User: A phenylalanine on a strand stands out on one face of the large ribosomal subunit protein uL18 from a Parcubacteria group bacterium, with a tyrosine and a run of small and greasy strand residues near it. I have a two-helix minibinder modelled against that face, and I want to learn what improves it.
Target: MKKQLQRQRRKQRTRAKIYGTTERPRLSVFRSLNHIYAQIINDEKSITLVSASDLELKKEKKAAKKELAREVGKLLASKAKDKKINQVVFDKSSFRYHGRVKELAEGAREGGLKF
Starting design: GGEEEEEEEEEEEEEEEIELRAESLRLQHQFLAFVKIAFLKEIRQLREGVKKGKMSREEAEEEIEKMMKFFADQFKQFMGQMKEFFEMVERLRQ

Structure prediction before any mutation:
Amino acid sequence: MKKQLQRQRRKQRTRAKIYGTTERPRLSVFRSLNHIYAQIINDEKSITLVSASDLELKKEKKAAKKELAREVGKLLASKAKDKKINQVVFDKSSFRYHGRVKELAEGAREGGLKF
Amino acid sequence: GGEEEEEEEEEEEEEEEIELRAESLRLQHQFLAFVKIAFLKEIRQLREGVKKGKMSREEAEEEIEKMMKFFADQFKQFMGQMKEFFEMVERLRQ
């Protein structure tokens, strides 16, 4: 009984306290060893509004991963602007705000997203 | 506004909702494809790490199991939303 309750409490903490609304949808980042993906989600409606990844970029493969991550952020912001999305809540999930995750967020801010 | 104008507005709103949810499903499918590519590359790297003695086989198997569970959870969520979408379309066209 106590073990199951503690497990539920840990699961709720890990599931994060970040929730995207229609007015401020959630910018979610997924990072693997070689790739990065970002999406903007309306959690109220359970719909994905826009997304961007490094696989969409056709630039030189010699570009550093951090530079590609920044470009993904700018691309995401551009798509968000087309959908009239100006404000988001940033959800780095279980990743640290560092490296490619940070570069993606900075690129999104440069592209006009506020968070 | 007459009844014809209200019916046209309702049909336009229904079409916009269908398009919005269809686009959402397309983007979720793209995410699944991205995750698959990413995980296949990571699994290959984990196997190389075991060969080189950088990690135990048990550690690699645990990581692979986590990846497969994450993908299965995302796939199940996608299929559920796809089922809801087709049920919605079916109801609107009866």

Model: That phenylalanine is the target's Phe30. In the starting model, the binder's Phe31, Phe34, Val35 and Phe39 from helix 1 and Phe70 from helix 2 all pack against it. Nothing here was tested at the bench: structures and binding effects alike are a model's predictions. Positions I mention are on helix 1 unless I say helix 2.

User: Start with L20K plus V35Y. Leu20 packs on the target's Ile47, and Val35 on Phe30. Claim: this variant and the working design bind the target about equally. True or false?

Model: False; the variant is predicted to bind far worse, so the starting design stays the working design. The model finds no trustworthy placement for either new side chain. A likely reason is that Lys20 puts a charge against greasy Ile47, though Tyr35 arrives with it and the two can't be separated.

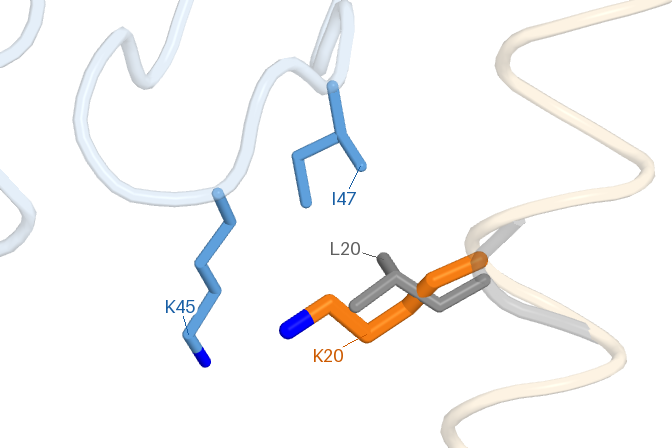
L20K beside the target's Lys45 and Ile47, with the old side chain in gray, the new one in orange and the target in blue. Throughout, dashed lines are the polar contacts of just the one model drawn; only those that persist from model to model count as bonds in the text.

User: Next, E23D, F31W, E42N and, on helix 2, F70Y. Glu23 only grazes the target's Lys83. Phe31 covers Phe30, Tyr37 and Gln39. Glu42 packs on Leu33 and hydrogen-bonds to its backbone, and Phe70 rests on Phe30. Would the binder bind better or worse after these mutations?

Model: Worse, by prediction, and the working design is unchanged. Trp31 adds Ala38 to its contacts and Tyr70 adds Ser94 and Phe95, but Asn42 keeps only its packing on Leu33, and the binder shifts on the surface. Losing the acid's hydrogen bond may contribute; with four mutations at once, none can be blamed alone.

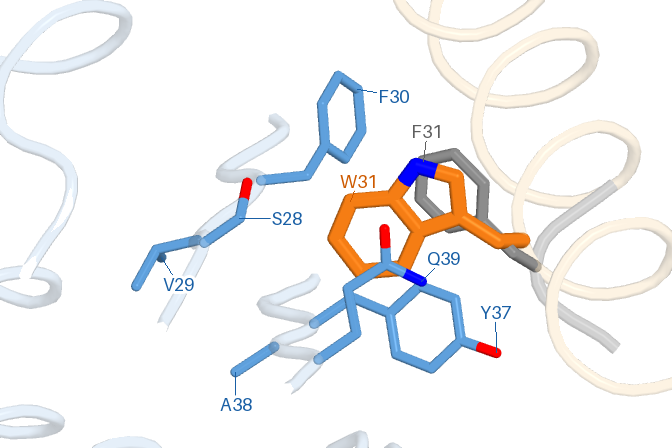
F31W near the target's Phe30, Tyr37, Ala38 and Gln39.

User: I'm sorry to bother you, but could you say whether S24N with I37T is a favourable change for binding the target? Ser24 packs on Ile47 and Thr48 and hydrogen-bonds to the backbone of Thr48, while Ile37 makes slight contact with Leu55.

Model: No, strongly unfavourable in the prediction; the working design stands. Asn24 still meets Ile47 but loses both the packing and the hydrogen bond at Thr48, and Thr37 no longer touches the target reliably. The larger side chain may fit less well where serine sat, though the pair was only modelled together.

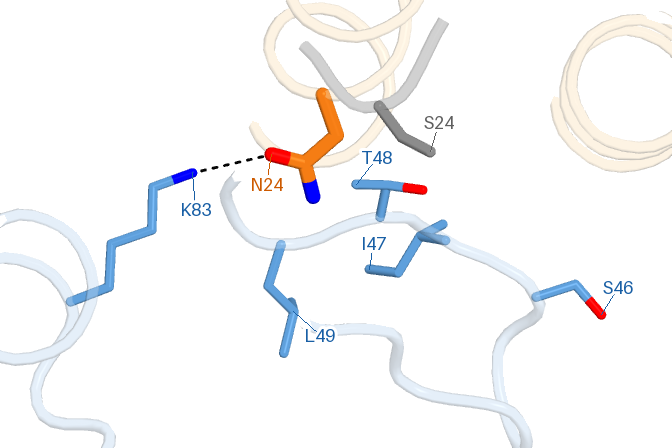
S24N near the target's Ile47 and Thr48.

User: Now F34N, K41E, Q45E and, on helix 2, R57K. Phe34 sits among Phe30, His35, Ile36, Tyr37, Ser53 and Leu55. Lys41 hydrogen-bonds to His35, Gln45 lies near Leu33 and Asn34, and Arg57 has no lasting contact. Would that tighten or loosen the grip on the target?

Model: Loosen it, by a large predicted margin, so nothing is carried forward. The variant's binding pose can't be relied on, which leaves no new contacts to read. Swapping a large aromatic for a small polar side chain in a greasy pocket is a plausible cause, but the charge changes came along too.

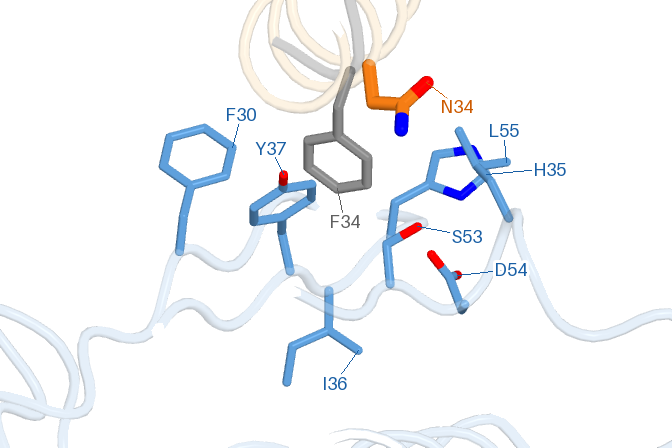
F34N among target residues including Phe30, Tyr37 and Leu55.

User: What verdict would you give S24W with F31H for binding the target? Ser24 has its hydrogen bond to the backbone of Thr48, and Phe31 has Phe30, Tyr37 and Gln39.

Model: Unfavourable; predicted binding drops sharply, and the working design remains. The model doesn't commit to where either new residue goes. Tryptophan is far bulkier than serine, so crowding at position 24 is a reasonable guess, with His31 a possible accomplice.

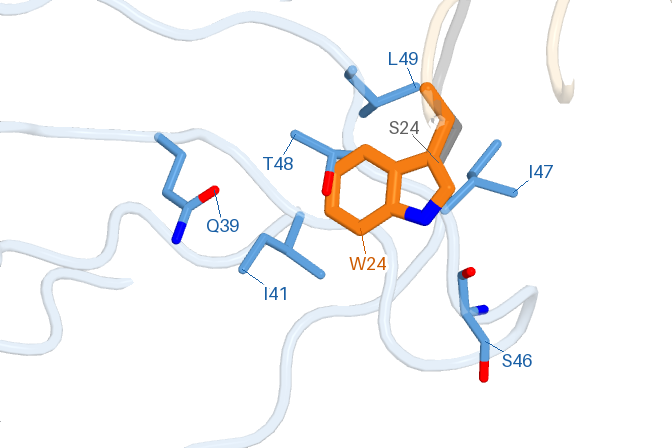
S24W beside the target's Ile47 and Thr48.

User: Take F34Q and I37T. Phe34 still fills the space around Phe30, Tyr37 and Leu55, and Ile37 skims Leu55. Claim: this variant and the working design bind about equally. True or false?

Model: False; the variant is predicted to bind much worse, and the working design is kept. Its pose is too uncertain to give contacts. Glutamine has length but is polar and lacks the aromatic ring, which probably suits these greasy neighbours poorly. I37T may also matter.

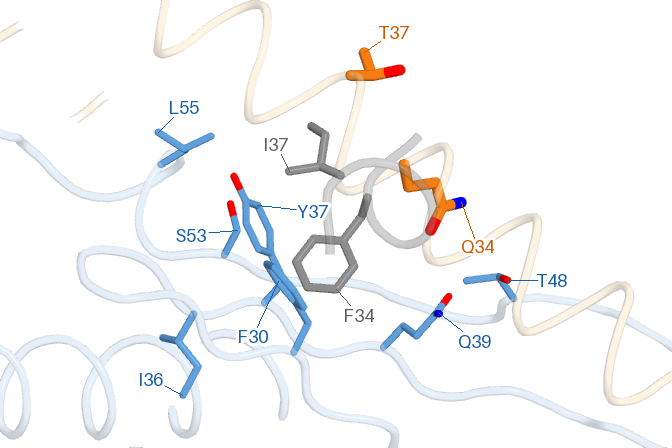
F34Q and I37T near target residues including Phe30, Tyr37 and Leu55.

User: Then L27M and A38G. Leu27 packs on Thr48 and Val50, and Ala38 just reaches Ser32. Would the binder bind better or worse?

Model: Better, the model predicts, so both mutations are carried forward into a new working design. Met27 now lies on Leu49 and Val50, and Gly38 passes close to His35, Tyr37 and Leu55. Elsewhere Phe31 gains Ser51, Phe34 gains Glu56 and helix 2's Met67 gains Phe30, while Phe39 gives up Phe30. Methionine's flexibility may help it follow the strand, but the pair shares the credit.

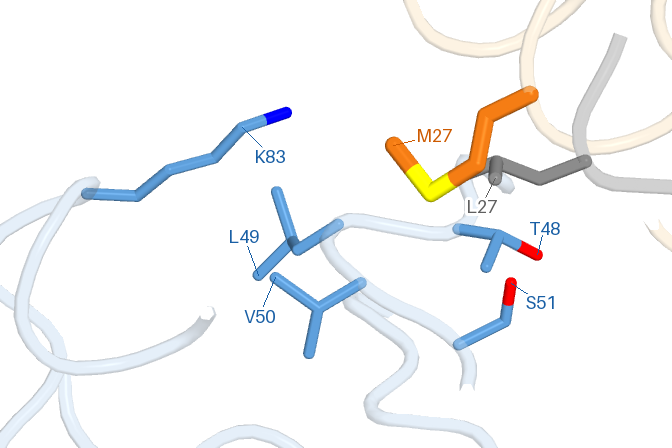
L27M along the target's Thr48, Leu49 and Val50.

User: I'm sorry to bother you again, but is E17I with F31W favourable? Glu17 is loosely near Lys45, and Phe31 now packs on Tyr37, Gln39 and Ser51.

Model: No, very unfavourable as predicted; the working design with Met27 and Gly38 stays. Ile17 has no dependable contact, yet Trp31 keeps its neighbours and adds Ala52 and Ser53, and Phe39 picks up Phe30 and Tyr37. These contacts don't explain so large a fall.

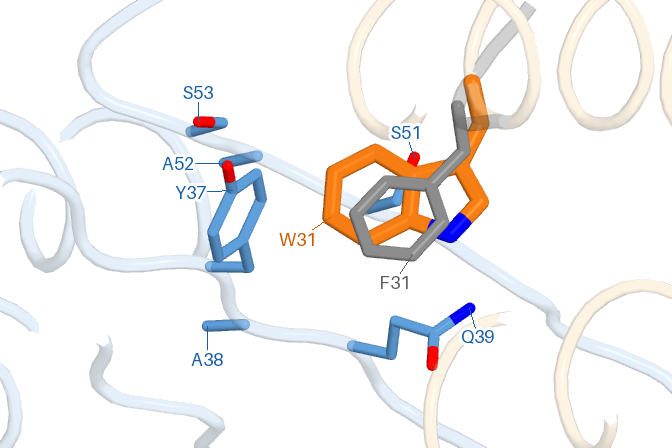
F31W near the target's Tyr37, Gln39, Ser51, Ala52 and Ser53.

User: Consider F31W with F70H on helix 2. Phe31 has the contacts you just saw, and Phe70 packs on Phe30 and Tyr37. Does this tighten or loosen the grip?

Model: Loosen it, and heavily, according to the prediction. The working design doesn't change. No dependable arrangement emerges for either side chain. Histidine is more polar than phenylalanine, which may weaken the cover over Phe30, but F31W is present as well.

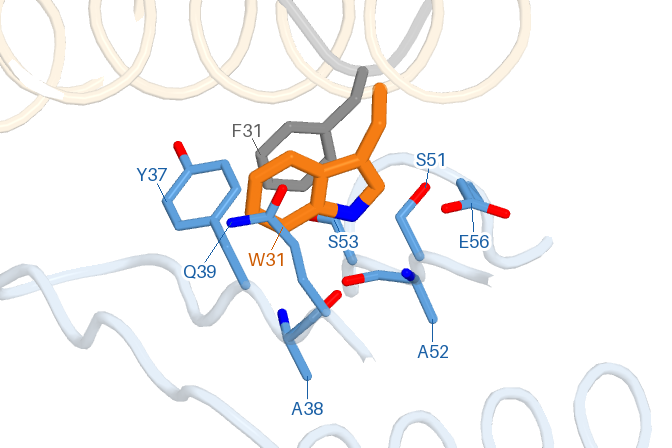
F31W laid onto the earlier pose, beside target residues including Tyr37, Gln39 and Ser51.

User: What verdict for V35I, E42A and, on helix 2, F70L and E84Y? Val35 packs on Tyr37 and Phe70 on Phe30 and Tyr37. Glu42 packs on Leu33 and Asn34, with hydrogen bonds to Ser32 and to the backbone of Leu33 and Asn34. Glu84 is at the fringe near Lys45 and Ser46.

Model: Unfavourable; predicted binding falls a long way, and the working design holds. The new residues can't be placed with confidence. Alanine can't make the hydrogen bonds Glu42's side chain made, a likely part of the loss, though any of the four could contribute.

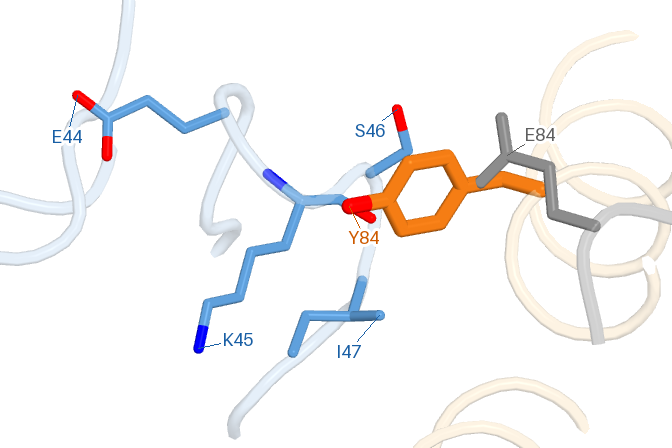
E84Y near the target's Lys45 and Ser46.

User: Next come I37K, E42D and, on helix 2, K66R and E84I. Ile37 brushes Leu55, Glu42 has the hydrogen bonds just described, Lys66 is at the edge of Phe30, and Glu84 is near Lys45 and Ser46. Claim: this variant and the working design bind about equally. True or false?

Model: False; the variant is predicted to bind better, and all four mutations join the working design. Lys37 now packs on Leu55. Asp42 hydrogen-bonds to Ser32 and Asn34 and to the backbone of Asn34, and still packs on Leu33. Arg66 stays at the edge of Phe30, Ile84 lets go of the target, and Gln45 and Leu46 gain Leu33. Keeping an acid at 42 may help, but the gain belongs to the set.

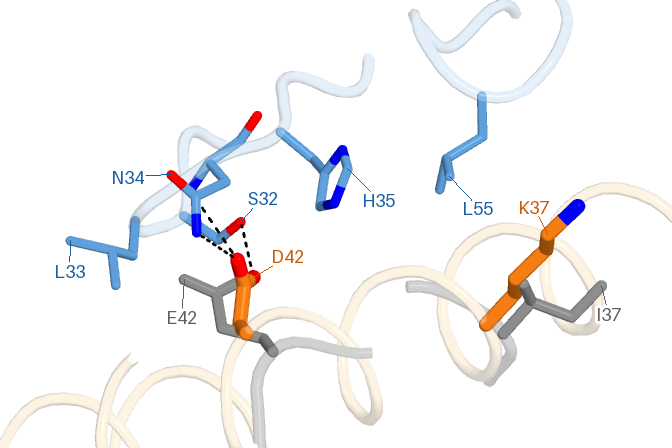
I37K and E42D around the target's Ser32, Leu33, Asn34 and Leu55.

User: What about G38L and Q45T? Gly38 lies close to His35, Tyr37 and Leu55, and Gln45 packs on Leu33 and hydrogen-bonds to Asn34. Better or worse?

Model: Much worse, apparently, in the model's estimate, so the working design stays put. Leu38 packs on Ser32 and His35, while Thr45 keeps Leu33 but loses the hydrogen bond to Asn34. The binder also shifts, and Met27 comes off Leu49. Leucine's bulk in place of glycine may force that move, although Q45T could share the blame.

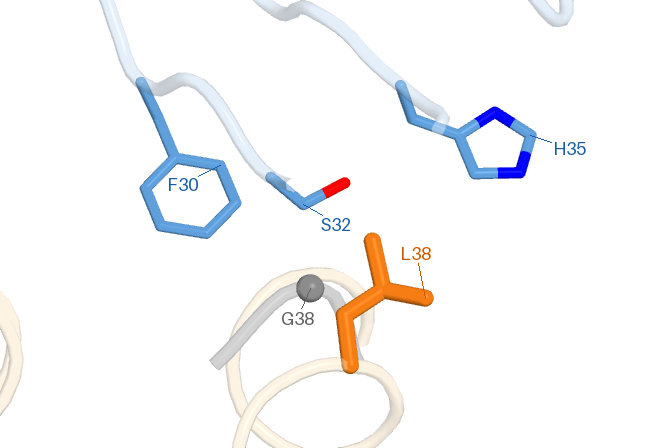
G38L near the target's Phe30, Ser32 and His35.

User: Sorry to trouble you once more: is E15R with F39L favourable? Glu15 has no settled contact, and Phe39 only just meets Tyr37.

Model: Yes, favourable by prediction, and both mutations are carried forward. Neither new residue gains a direct contact: Arg15 stays free and Leu39 still grazes Tyr37. Elsewhere, Arg21 adds a hydrogen bond to the backbone of Ser46, and on helix 2 Gln77 now bonds to Thr48, while Gln81 exchanges the backbone of Ser46 for that of Thr48. How the mutations bring this about isn't clear from the contacts.

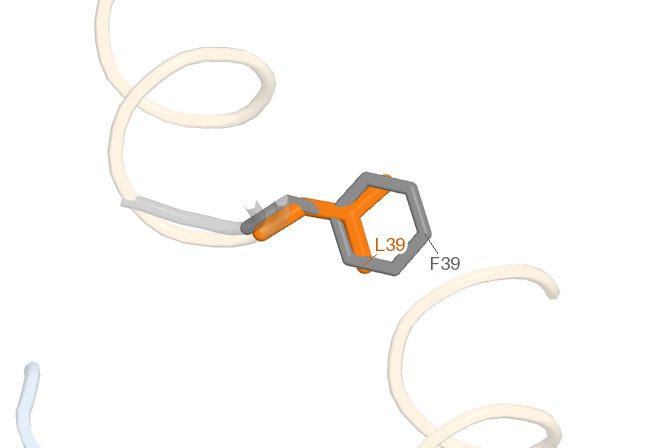
F39L, with no target residue close enough to be drawn.

User: Now R21L and F31D. Arg21 hydrogen-bonds to the backbone of Lys45 and Ser46 and packs on Ile47, and Phe31 packs on Tyr37, Gln39 and Ser51. Tighten or loosen?

Model: Loosen it, with a large predicted loss; the working design is untouched. The model offers no pose worth trusting. Leucine can't replace arginine's hydrogen bonds, and aspartate puts a charge where an aromatic ring packed. Either could be responsible.

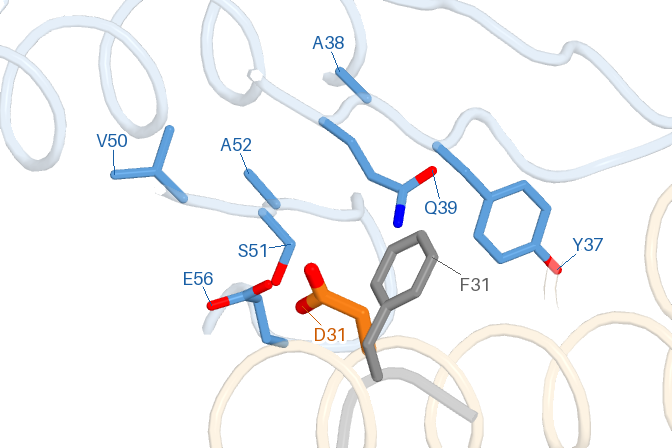
F31D beside target residues including Tyr37, Gln39 and Ser51.

User: What verdict for L39N with Q81I on helix 2? Leu39 grazes Tyr37. Gln81 packs on Ser46 and Ile47 and hydrogen-bonds to both the side chain and the backbone of Thr48.

Model: Unfavourable; predicted binding goes down, and the working design is kept. Asn39 still grazes Tyr37, but Ile81 has only faint contact with Ser46 and Ile47. Isoleucine's side chain can't hydrogen-bond to Thr48, the likeliest loss. New polar contacts elsewhere, including a salt bridge from Glu17 to Lys45, don't make up for it.

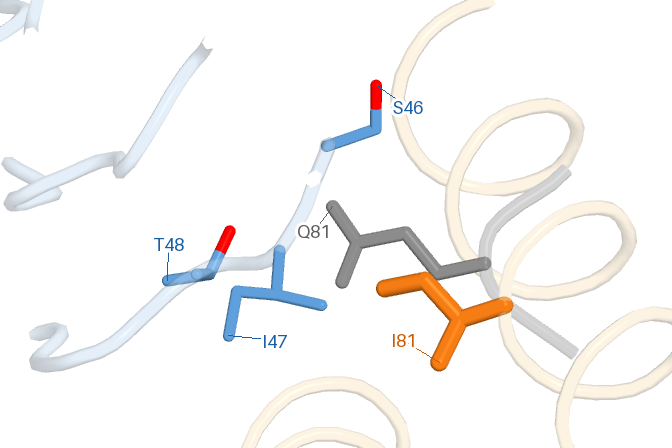
Q81I near the target's Ser46, Ile47 and Thr48.

User: Try M27I and V35I. Met27 spans Thr48, Leu49, Val50 and Ser51, and Val35 packs on Tyr37. Claim: this variant and the working design bind about equally. True or false?

Model: True, about equally, as far as the model can tell, so the working design isn't replaced. Ile27 holds only Val50, Ile35 keeps Tyr37, and Phe31 adds Ala38, while some hydrogen bonds elsewhere disappear. Both swaps keep the side chains greasy, which may be why little changes overall.

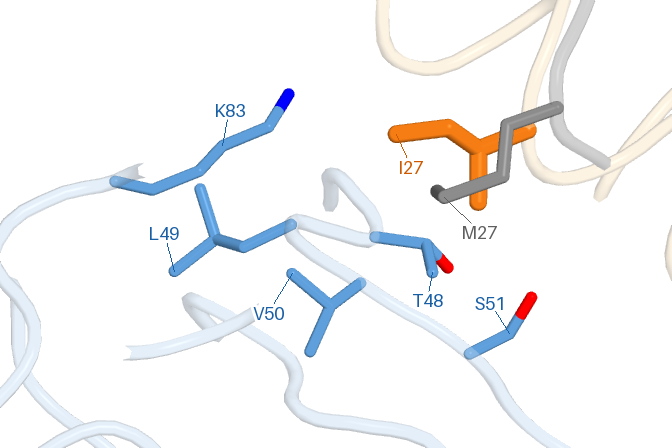
M27I along the target's Thr48, Leu49, Val50 and Ser51.

User: And M27Q, D42F, Q45F and, on helix 2, F70I? Met27 has its strand contacts, Asp42 its hydrogen bonds to Ser32 and Asn34, Gln45 its hydrogen bond to Asn34, and Phe70 its packing on Phe30 and Tyr37. Better or worse?

Model: Far worse, the model predicts, and the working design stays. The binder takes up a different pose, in which none of the four new residues holds the target. The swaps put a polar group where a greasy one sat and greasy ones where polar ones sat, a mismatch that may explain the loss, but not which mutation matters most.

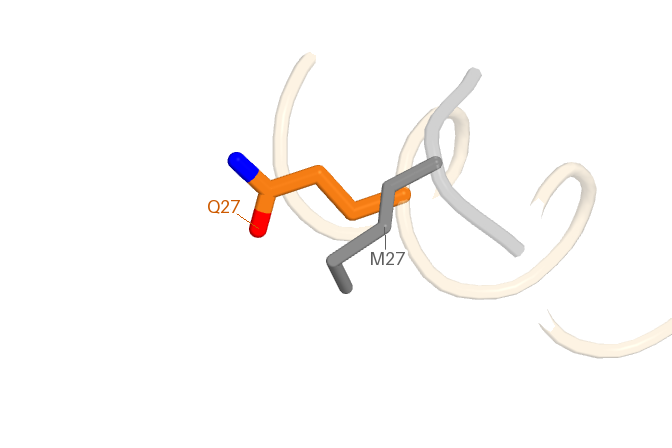
M27Q, with the old binder laid onto the new pose and no target residue close enough to be drawn.

User: So which design comes out on top?

Model: The working design that added E15R and F39L to the earlier gains. It is predicted to bind far better than the starting design.
Final design: GGEEEEEEEEEEEEREEIELRAESLRMQHQFLAFVKKGLLKDIRQLREGVKKGKMSREEAEEEIERMMKFFADQFKQFMGQMKIFFEMVERLRQ

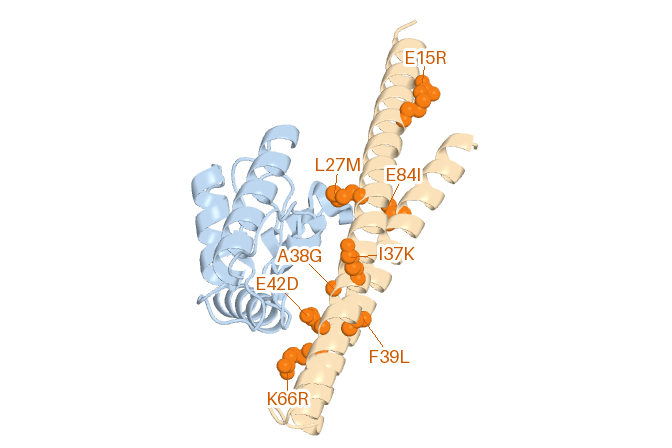
The whole final complex, target pale blue and binder pale orange, with the side chains that differ from the start as orange spheres.

User: What does this target want from a binder, then?

Model: Every variant combined mutations, so these are leanings in the predictions, not isolated effects. The centre favors aromatic rings. Phe31 meets Tyr37, Gln39 and Ser51, and every variant with tryptophan, histidine or aspartate there is predicted to lose. Phe34, by Leu55 and Glu56, fares badly as asparagine or glutamine. Phe70 on helix 2 covers Phe30 and Tyr37, and no replacement tried there comes out ahead.

Along the strand from Ile47 to Ser51, the predictions favor greasy side chains at 20 and 27. Methionine at 27 is in a winning set, isoleucine there looks neutral, and glutamine appears in a losing one. Position 35 seems to accept valine or isoleucine, though isoleucine also appears in a losing set. Small Ser24 suits its spot by Thr48 better than asparagine or tryptophan seems to.

At the edges, polar groups matter. Keep Arg21 for the backbone of Lys45 and Ser46, Gln81 for Thr48, an acid at 42 for the loop at Ser32 and Asn34, and Gln45 for Asn34. Lysine at 37 and glycine at 38 both came in with winning sets, while leucine at 38 came with a shifted pose. Avoid charge or extra polarity in the greasy centre, bulk at 24 and 38, and greasy swaps where a side chain hydrogen-bonds. And don't judge by contact alone: Trp31 touched more of the target and was still predicted to bind worse.